# Antibody Fv substitutions against a Mesorhizobium DUF6894 protein

Target, a DUF6894 domain-containing protein from an unclassified Mesorhizobium (possibly one domain of it): MNRYFFDVYNSDGQVLDDDGQFFESRDRARAEALRILHDIARDEMPDRDLVKLTVKVRSDGGAQMFEASLILTSGWSA

Starting Fv: VH: QVQLVQSGAEVKKPGSSVKVSCKASGYTEGISAFHWVRQAPGQGLEWMGWIYAYFGTEQYNEKFKGRVTITADKSTSTAYMELSSLRSEDTAVYYCARNEKGFMYWGQGTTVTVSS VL: DIQMTQSPSSLSASVGDRVTITCKASQNINNNLAWYQQKPGKAPKSLISSASTLASGVPSRFSGSGSGTDFTLTISSLQPEDFATYFCQQRGSFPPTFGQGTKVEIK

A model of the two together, with the target as the first chain:
């Protein structure tokens, strides 16, 4: 298993992963990042016209290997 | 600064279970696991598992999988480690710990004694 | 599991001595190594992370070096408060594992 770190970014700032999680493959780490992003979006999506939530996956060596974002834009029609 | 306070010492009979608590104070919300590590008398340290309270996910050392359950209550900043089917060789000091920027901060330890 | 082997298992030293403790991993762990100090009846205390990064408040007489499989903790001039047991830990592979410890005793 290899170690991957899941950093979370939102409009309020960033929350960095100090411990990491172990997965058998990069594909498993990617799937976890998407699950985390979905759960955070469900729980923390603010009522704003523009919201961006991002999960970045860092490998053991510190290099970013994956990034996923959810972007919500909304507005009243004229 | 984060401080970790654990529940008190326990004396248990073989075959029973023990549940140790670990409360973080001064904790700010972040992505850091509660680690559980034990140390038998006069021996080294053994990592048991962890839980990410923020993600609600846990991983266990396979040596203890099936006997250890680690849970957390995010609202009280408290983690719990329960070890079942206790044996005399489970007599140890059980520590919780948290990683902050690569450095571990440890609770005071909880002595669990398993004897008839 | 990755086996961590420390040498020596124990040593006797005098105040002012230079002390060197080694830790060998059974496979490559890059720089994913931490060092801890533990005194009797106390929880371990972090000294070094990432093989060489000193924790805040730890005296500069402590240093760490190495990468891959071979790592060293050095105390340049031993002080009375340094008599303790020292452990290494790898965090590069699951599960994290500790060395068996090195007891540093007063001569």
């Amino acid at each position: 298993m290899n170690r991957y770190f899941f950093d979370v970014y939102n409009s309020d700032g960033q929350v960095l992963d100090d411990d990491g999680q172990f997965f058998e493959s990069r594909d498993r780490a990617r799937a976890e990042a998407l699950r985390i992003l979905h759960d955070i979006a469900r729980d923390e999506m603010p009522d704003r016209d523009l919201v961006k939530l991002t999960v970045k996956v860092r490998s053991d060596g510190g290099a970013q290997m994956f990034e996923a974002s959810l972007i919500l834009t909304s507005g009243w029609s004229a | 600064q984060v401080q970790l306070v654990q529940s008190g010492a326990e004396v248990k009979k073989p075959g029973s279970s023990v549940k140790v608590s670990c409360k973080a104070s001064g904790y700010t919300e972040g992505i850091s696991a509660f680690h559980w590590v034990r140390q038998a008398p006069g021996q080294g340290l053994e990592w048991m598992g962890w839980i990410y309270a923020y993600f609600g996910t846990e991983q266990y050392n396979e040596k203890f999988k099936g006997r250890v359950t680690i849970t957390a209550d995010k609202s009280t900043s408290t983690a719990y480690m329960e070890l079942s089917s206790l044996r005399s060789e489970d007599t140890a000091v059980y520590y919780c710990a948290r990683n902050e920027k690569g450095f571990m901060y440890w609770g005071q330890g909880t002595t669990v004694t398993v004897s008839s | 599991d990755i086996q961590m082997t420390q040498s020596p298992s124990s040593l006797s030293a005098s105040v002012g001595d230079r002390v060197t403790i080694t830790c060998k991993a059974s496979q490559n762990i890059n720089n994913n190594l931490a060092w801890y100090q533990q005194k009797p009846g106390k929880a371990p205390k972090s000294l070094i992370s990432s093989a060489s990064t000193l924790a805040s408040g730890v005296p500069s007489r402590f240093s760490g070096s190495g990468s891959g499989t071979d790592f060293t903790l050095t105390i340049s001039s031993l002080q009375p408060e340094d008599f303790a047991t020292y452990f290494c830990q790898q965090r590069g592979s699951f599960p994290p594992t500790f060395g068996q410890g090195t007891k540093v005793e007063i001569k």

Binder residues carry H: or L: for the heavy or light chain and are numbered sequentially along each; unprefixed residues belong to the target. The site centers on a loop containing Asp17, Asp18, Asp19 and Gly20. Around it lie strand residues Phe6, Val8, Val15, Gln21 and Phe22, and helical residues Glu32, Arg35, Ile36, Ile40 and Glu44.

Every structure and outcome here comes from computational prediction, with nothing measured at the bench. Each variant is built on and compared with the reference, the best design up to that point.

## H:F55Y + L:G92Y

This variant underperforms the starting design in silico. In CDR-H2, H:Tyr55 keeps the phenylalanine's packing on Phe6 and Ile36 and adds hydrogen bonds, including one to the Phe6 backbone. In CDR-L3, L:Tyr92 adds bulk but only grazes Phe22 and Asp60. The contacts do not explain the decline.

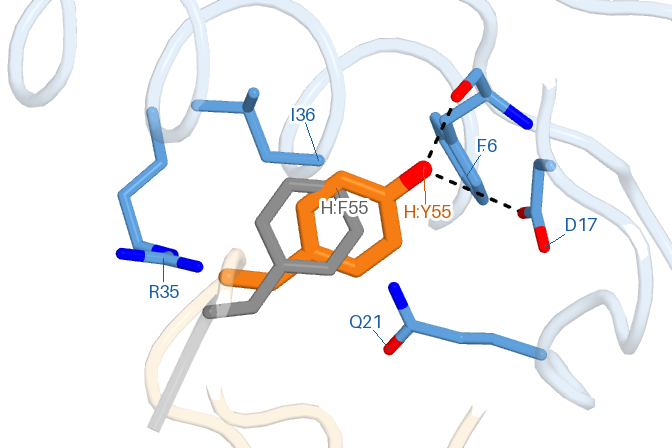
H:F55Y near Phe6, Arg35 and Ile36, with the old side chain gray, the new one orange and target residues blue. Dashes in these pictures mark polar contacts in a single prediction; a bond that most other predictions lack is treated as absent in the text.

## H:Y52R

Arginine at this CDR-H2 position outperforms tyrosine in silico and enters the reference. H:Tyr52 hydrogen-bonds to Asp17, whereas H:Arg52 forms a salt bridge with it, keeps the bond to the Gly20 backbone and adds one to Gln21. The guanidinium group probably suits this acidic loop because it combines positive charge with several hydrogen-bond donors.

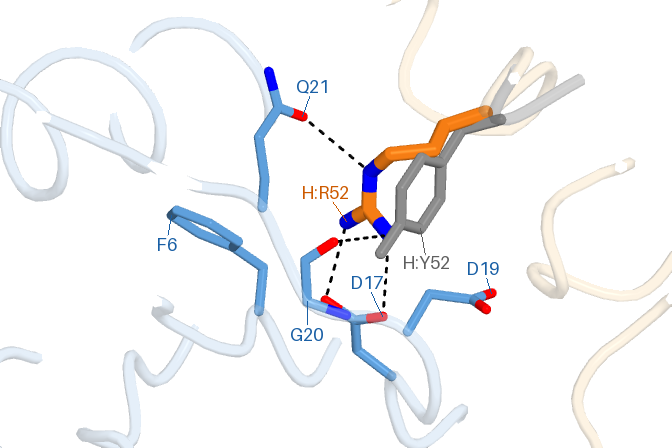
H:Y52R beside Asp17, Gly20 and Gln21.

## L:G92L

The leucine variant underperforms in silico. L:Gly92 lightly brushes Met1 and Phe22, while L:Leu92 packs against Asp60, and L:Asn32 loses its hydrogen bond to Arg3. A nonpolar side chain is a poor partner for a carboxylate, and the loop may also benefit from glycine's flexibility.

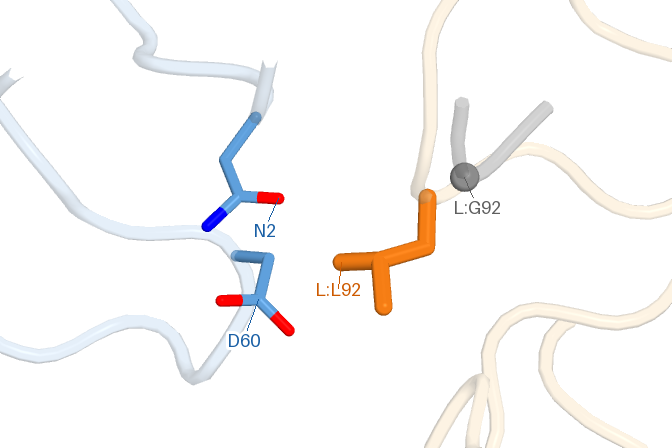
L:G92L with Asn2 and Asp60.

## H:W50E + H:R52N

Together these CDR-H2 substitutions leave in silico performance about level, and neither is kept. H:Glu50 gives up the tryptophan's packing on Asp19, Gly20 and Gln21, and H:Asn52 has no stable target contact. New hydrogen bonds from CDR-H1 to Leu16, Asp18 and Asp19 may compensate, suggesting that the loop can be held in more than one way.

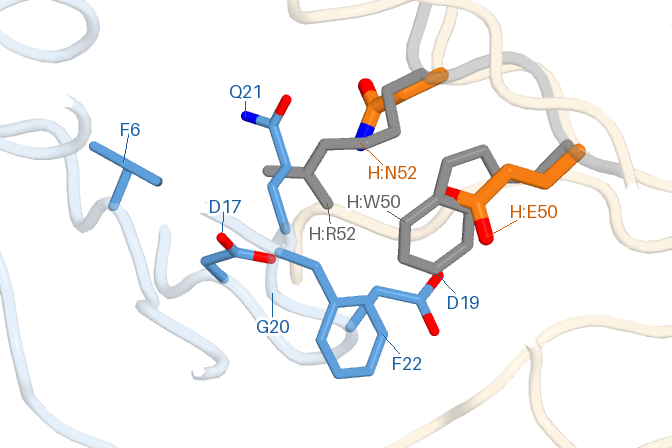
H:W50E + H:R52N along the stretch from Asp17 to Phe22.

## H:T57H + H:N99R

The pair underperforms by a wide margin in silico. H:His57 in CDR-H2 keeps the threonine's hydrogen bond to Gln21 and adds one to Glu32. In CDR-H3, H:Arg99 trades the asparagine's hydrogen bonds to Asp19 and the Asp18 backbone for a salt bridge with Asp18. A long side chain may disturb this close fit, although the substitutions are not tested separately.

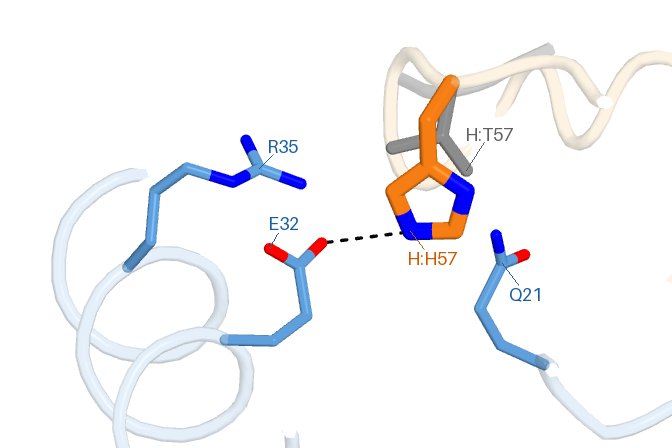
H:T57H near Gln21, Glu32 and Arg35.

## H:R52P

In silico, proline falls far below the reference. The Asp17 salt bridge and the hydrogen bonds to Gly20 and Gln21 all disappear. Because the asparagine-containing variant loses them too without declining, proline may additionally distort CDR-H2, or lack that variant's compensating bonds.

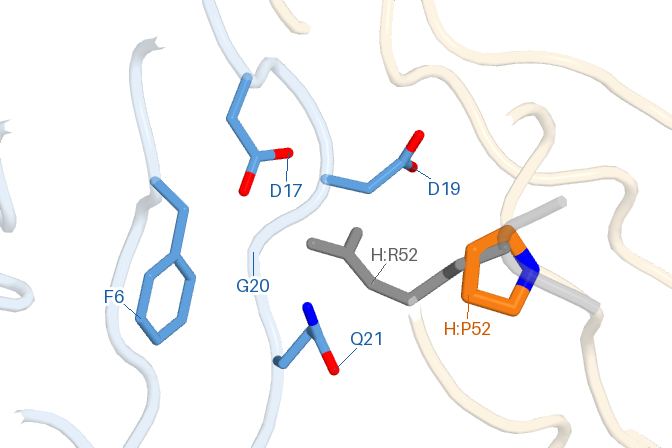
H:R52P opposite Asp17, Gly20 and Gln21.

## H:F55I + H:K101E

This combination strongly underperforms in silico. H:Phe55 packs on Phe6, Asp17 and Ile36, but H:Ile55 reaches only Ile36. In CDR-H3, H:Glu101 loses the backbone hydrogen bond that H:Lys101 makes to Asp18 and brings negative charge toward the acidic loop. Either the reduced packing or the charge reversal could be responsible.

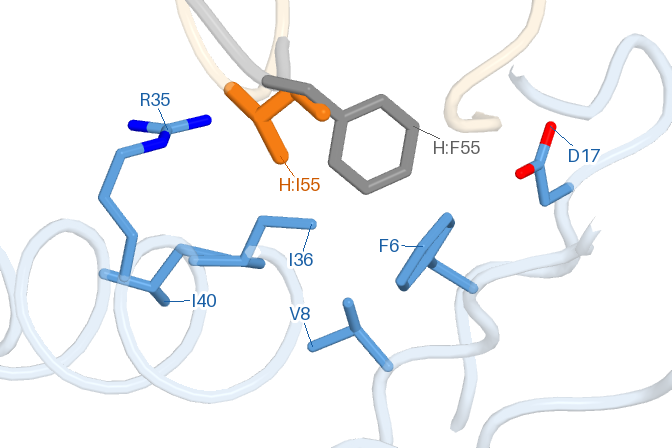
H:F55I with Phe6, Asp17 and Ile36.

## H:I31A + L:F94N

The variant outperforms in silico and becomes the reference. H:Ala31 in CDR-H1 has only slight contact where the isoleucine packs on Val15, Leu16 and Asp17. L:Asn94 in CDR-L3 stays against Phe22 but loses the phenylalanine's contact with Met1. H:Tyr54 gains packing on Val15, so smaller side chains may let the loops settle differently; neither substitution can be credited alone.

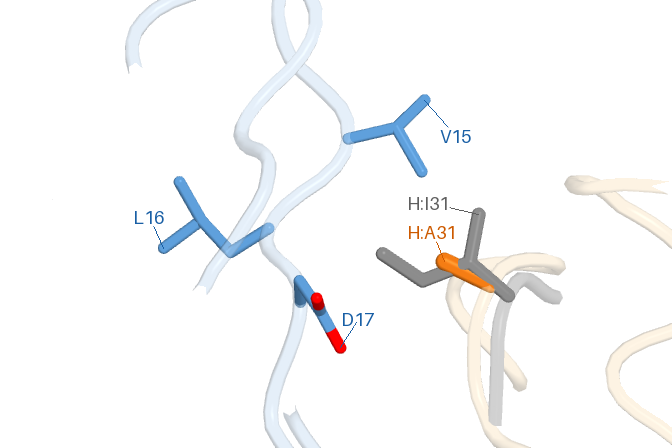
H:I31A beside Val15, Leu16 and Asp17.

## H:Y54W

Tryptophan underperforms tyrosine in silico at this CDR-H2 position. H:Trp54 retains packing on Val8, Val15 and Ile40 and gains a hydrogen bond to Glu44, while neighboring H:Phe55 loses contact with Asp17 and gains Val8. The larger ring may displace its neighbor, but the contacts offer no clear cause.

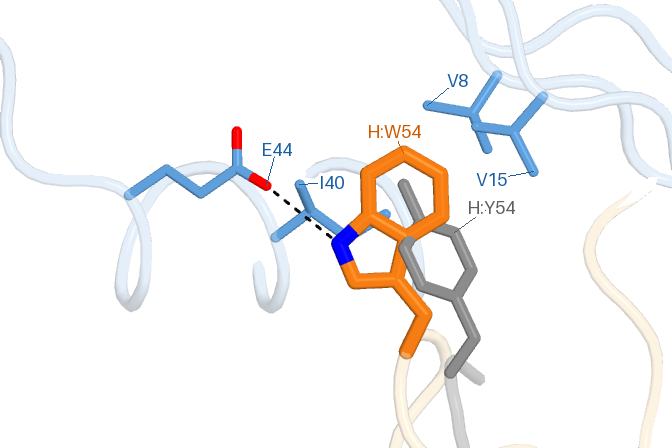
H:Y54W among Val8, Val15, Ile40 and Glu44.

## H:S32R + H:N99K

A large drop in silico follows these substitutions. H:Arg32 in CDR-H1 forms a salt bridge with Asp18, which the serine scarcely contacts. H:Lys99 packs on Asp19 but loses the asparagine's hydrogen bond to the Asp18 backbone. Both variants with a long basic residue at H:99 fare badly, which suggests a need for a compact side chain, though each carries another substitution.

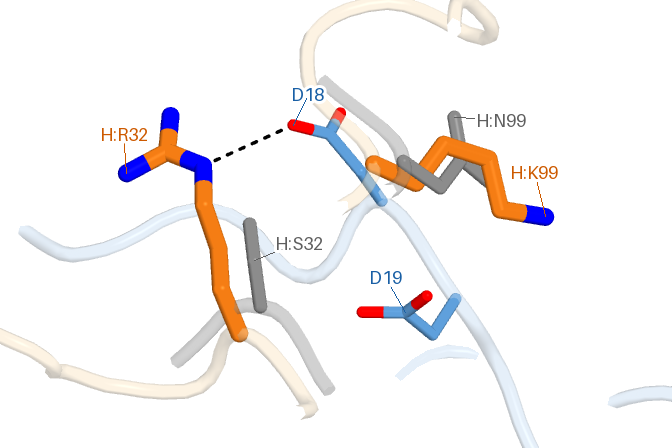
H:S32R + H:N99K facing Asp18 and Asp19.

## H:G30R

This CDR-H1 substitution outperforms the reference in silico and is carried forward. H:Gly30 has no persistent target contact, whereas H:Arg30 packs on Val15 and forms a salt bridge with Glu44. Arginine's length probably lets it cover a nonpolar residue while delivering charge to the helix.

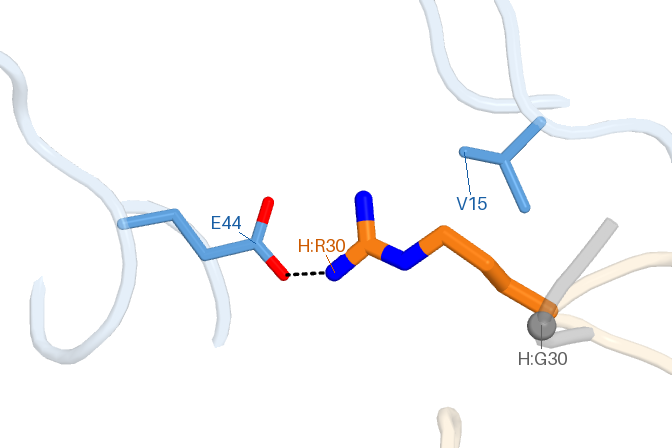
H:G30R with Val15 and Glu44.

## H:R30Y + H:K101R

The double variant underperforms in silico. H:Tyr30 loses the Glu44 salt bridge and only skims Val15 and Leu16. H:Arg101 preserves both the lysine's charge and its backbone hydrogen bond to Asp18, making the loss of H:Arg30 the likelier cause.

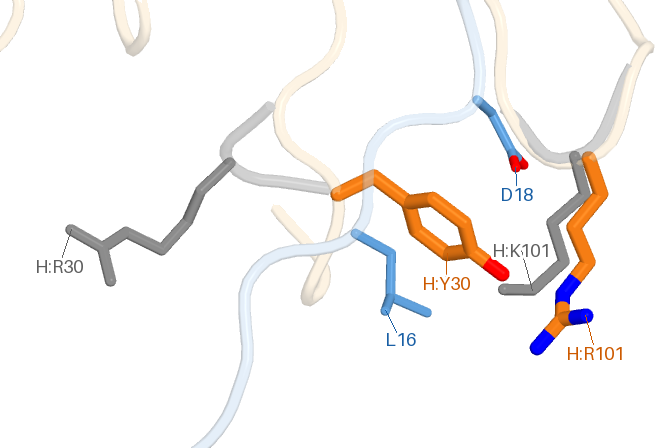
H:R30Y + H:K101R near Leu16 and Asp18, with the old binder superimposed on the new pose.

## H:Y54F

Phenylalanine matches tyrosine in silico, so the reference stands. Both rings pack on Val8, Val15 and Ile40. The hydroxyl appears dispensable on this nonpolar patch.

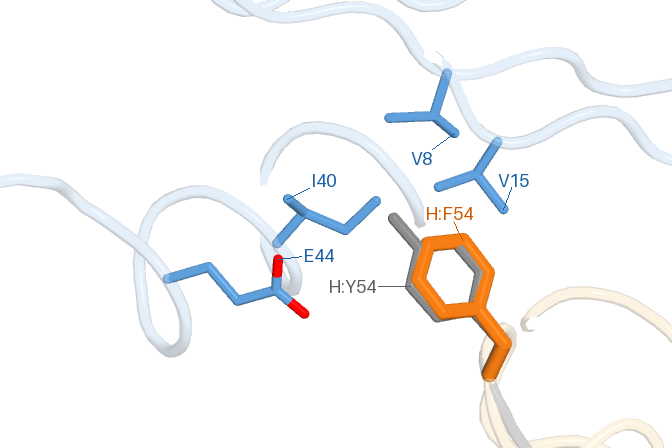
H:Y54F against Val8, Val15 and Ile40.

## H:T57D + L:S93A

In silico, this variant underperforms markedly. H:Thr57 has only marginal contact with Gln21, Glu32 and Arg35, but H:Asp57 places a negative charge close to Glu32, and H:Arg52 loses its hydrogen bonds to Gly20 and Gln21. L:Ala93 in CDR-L3 grazes Phe22 just as the serine does. Repulsion at H:57 is therefore a plausible, though unisolated, cause.

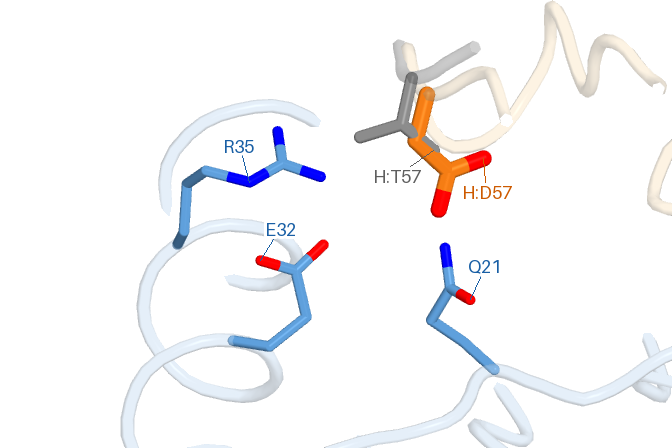
H:T57D near Gln21, Glu32 and Arg35.

## H:Y54F + L:P95S

The combination outperforms in silico, and both substitutions join the reference. H:Phe54 keeps its packing on Val8, Val15 and Ile40. Since H:Y54F alone is neutral, the gain points to L:P95S or to the pairing. Neither proline nor serine at L:95 holds a target contact, but adjacent L:Asn94 gains a hydrogen bond to the Phe22 backbone, perhaps because CDR-L3 is less constrained.

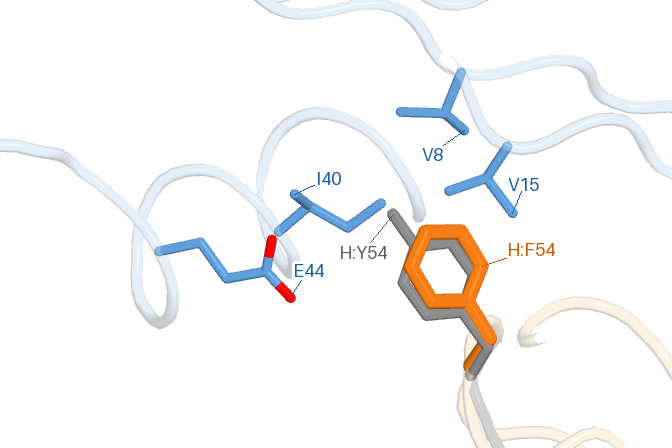
H:Y54F with Val8, Val15, Ile40 and Glu44.

## H:R52K

Lysine underperforms arginine in silico. H:Lys52 keeps the Asp17 salt bridge and the bond to the Gly20 backbone, but loses the Gln21 hydrogen bond and packs on Asp19 instead of Gly20. H:Arg30 also shifts from Val15 and Glu44 to Leu16 and Asp18. Positive charge alone seems insufficient to reproduce the arginine's fit.

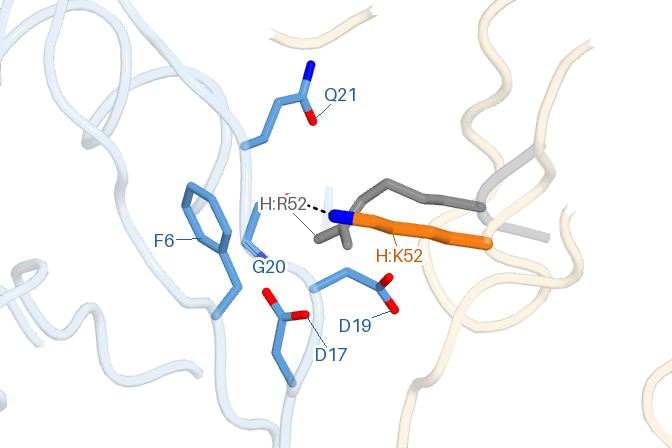
H:R52K beside Asp17, Asp19, Gly20 and Gln21.

## H:T57S

Serine performs on a par with threonine in silico and is not adopted. Both sit at the fringe of Gln21, Glu32 and Arg35, so the threonine's methyl group probably contributes little.

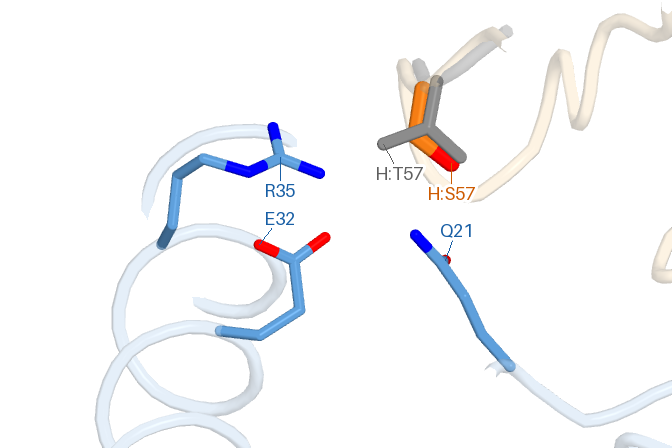
H:T57S near Gln21, Glu32 and Arg35.

## H:F55Y

On its own, this substitution makes no clear difference in silico, and H:Phe55 stays. H:Tyr55 preserves packing on Phe6, Asp17 and Ile36 and adds a hydrogen bond to the Phe6 backbone, while H:Arg52 loses its bond to Gln21. The result suggests that L:G92Y accounts for the first variant's decline, although the reference differs.

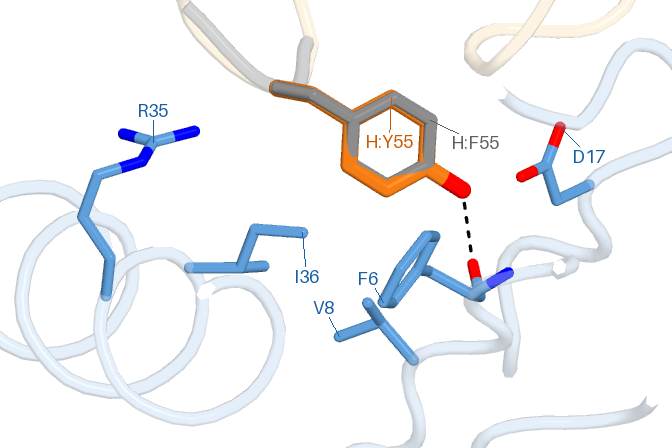
H:F55Y with Phe6, Asp17, Arg35 and Ile36.

## Final design

The best design combines H:G30R + H:I31A + H:Y52R + H:Y54F + L:F94N + L:P95S. It far outperforms the starting Fv in silico, and its interface is predicted with confidence.

Final Fv: VH: QVQLVQSGAEVKKPGSSVKVSCKASGYTERASAFHWVRQAPGQGLEWMGWIRAFFGTEQYNEKFKGRVTITADKSTSTAYMELSSLRSEDTAVYYCARNEKGFMYWGQGTTVTVSS VL: DIQMTQSPSSLSASVGDRVTITCKASQNINNNLAWYQQKPGKAPKSLISSASTLASGVPSRFSGSGSGTDFTLTISSLQPEDFATYFCQQRGSNSPTFGQGTKVEIK

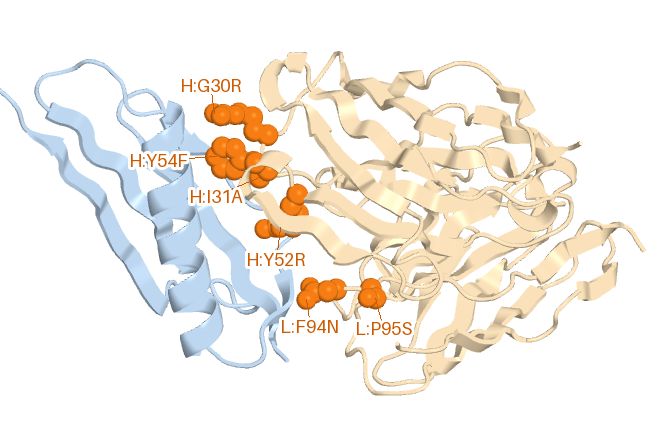
The final complex, with the target pale blue, the binder pale orange and side chains that differ from the start as orange spheres.

## What the predictions favor

The predictions favor arginine at H:52, bridging Asp17 and hydrogen-bonding to Gly20 and Gln21, and at H:30, lying across Val15 to reach Glu44. Beside these, they favor six-membered aromatic rings, phenylalanine or tyrosine: at H:54 over Val8, Val15 and Ile40, and at H:55 over Phe6 and Ile36.

Compact residues complete the modelled interface. H:Asn99 and the H:Ala33 backbone hydrogen-bond to Asp19, and H:57 accepts threonine or serine. H:Ala31, L:Asn94 and L:Ser95 are favored, though only tested alongside other substitutions, with L:Asn94 engaging Phe22.

The predictions disfavor proline or lysine at H:52, tryptophan at H:54 and bulk at L:92. Paired substitutions also caution against acidic residues at H:57 or H:101, isoleucine at H:55 and long basic residues at H:32 or H:99. Although the site is acidic, an added salt bridge does not guarantee a predicted gain: positive charge appears to help where the side chain also fits its surroundings.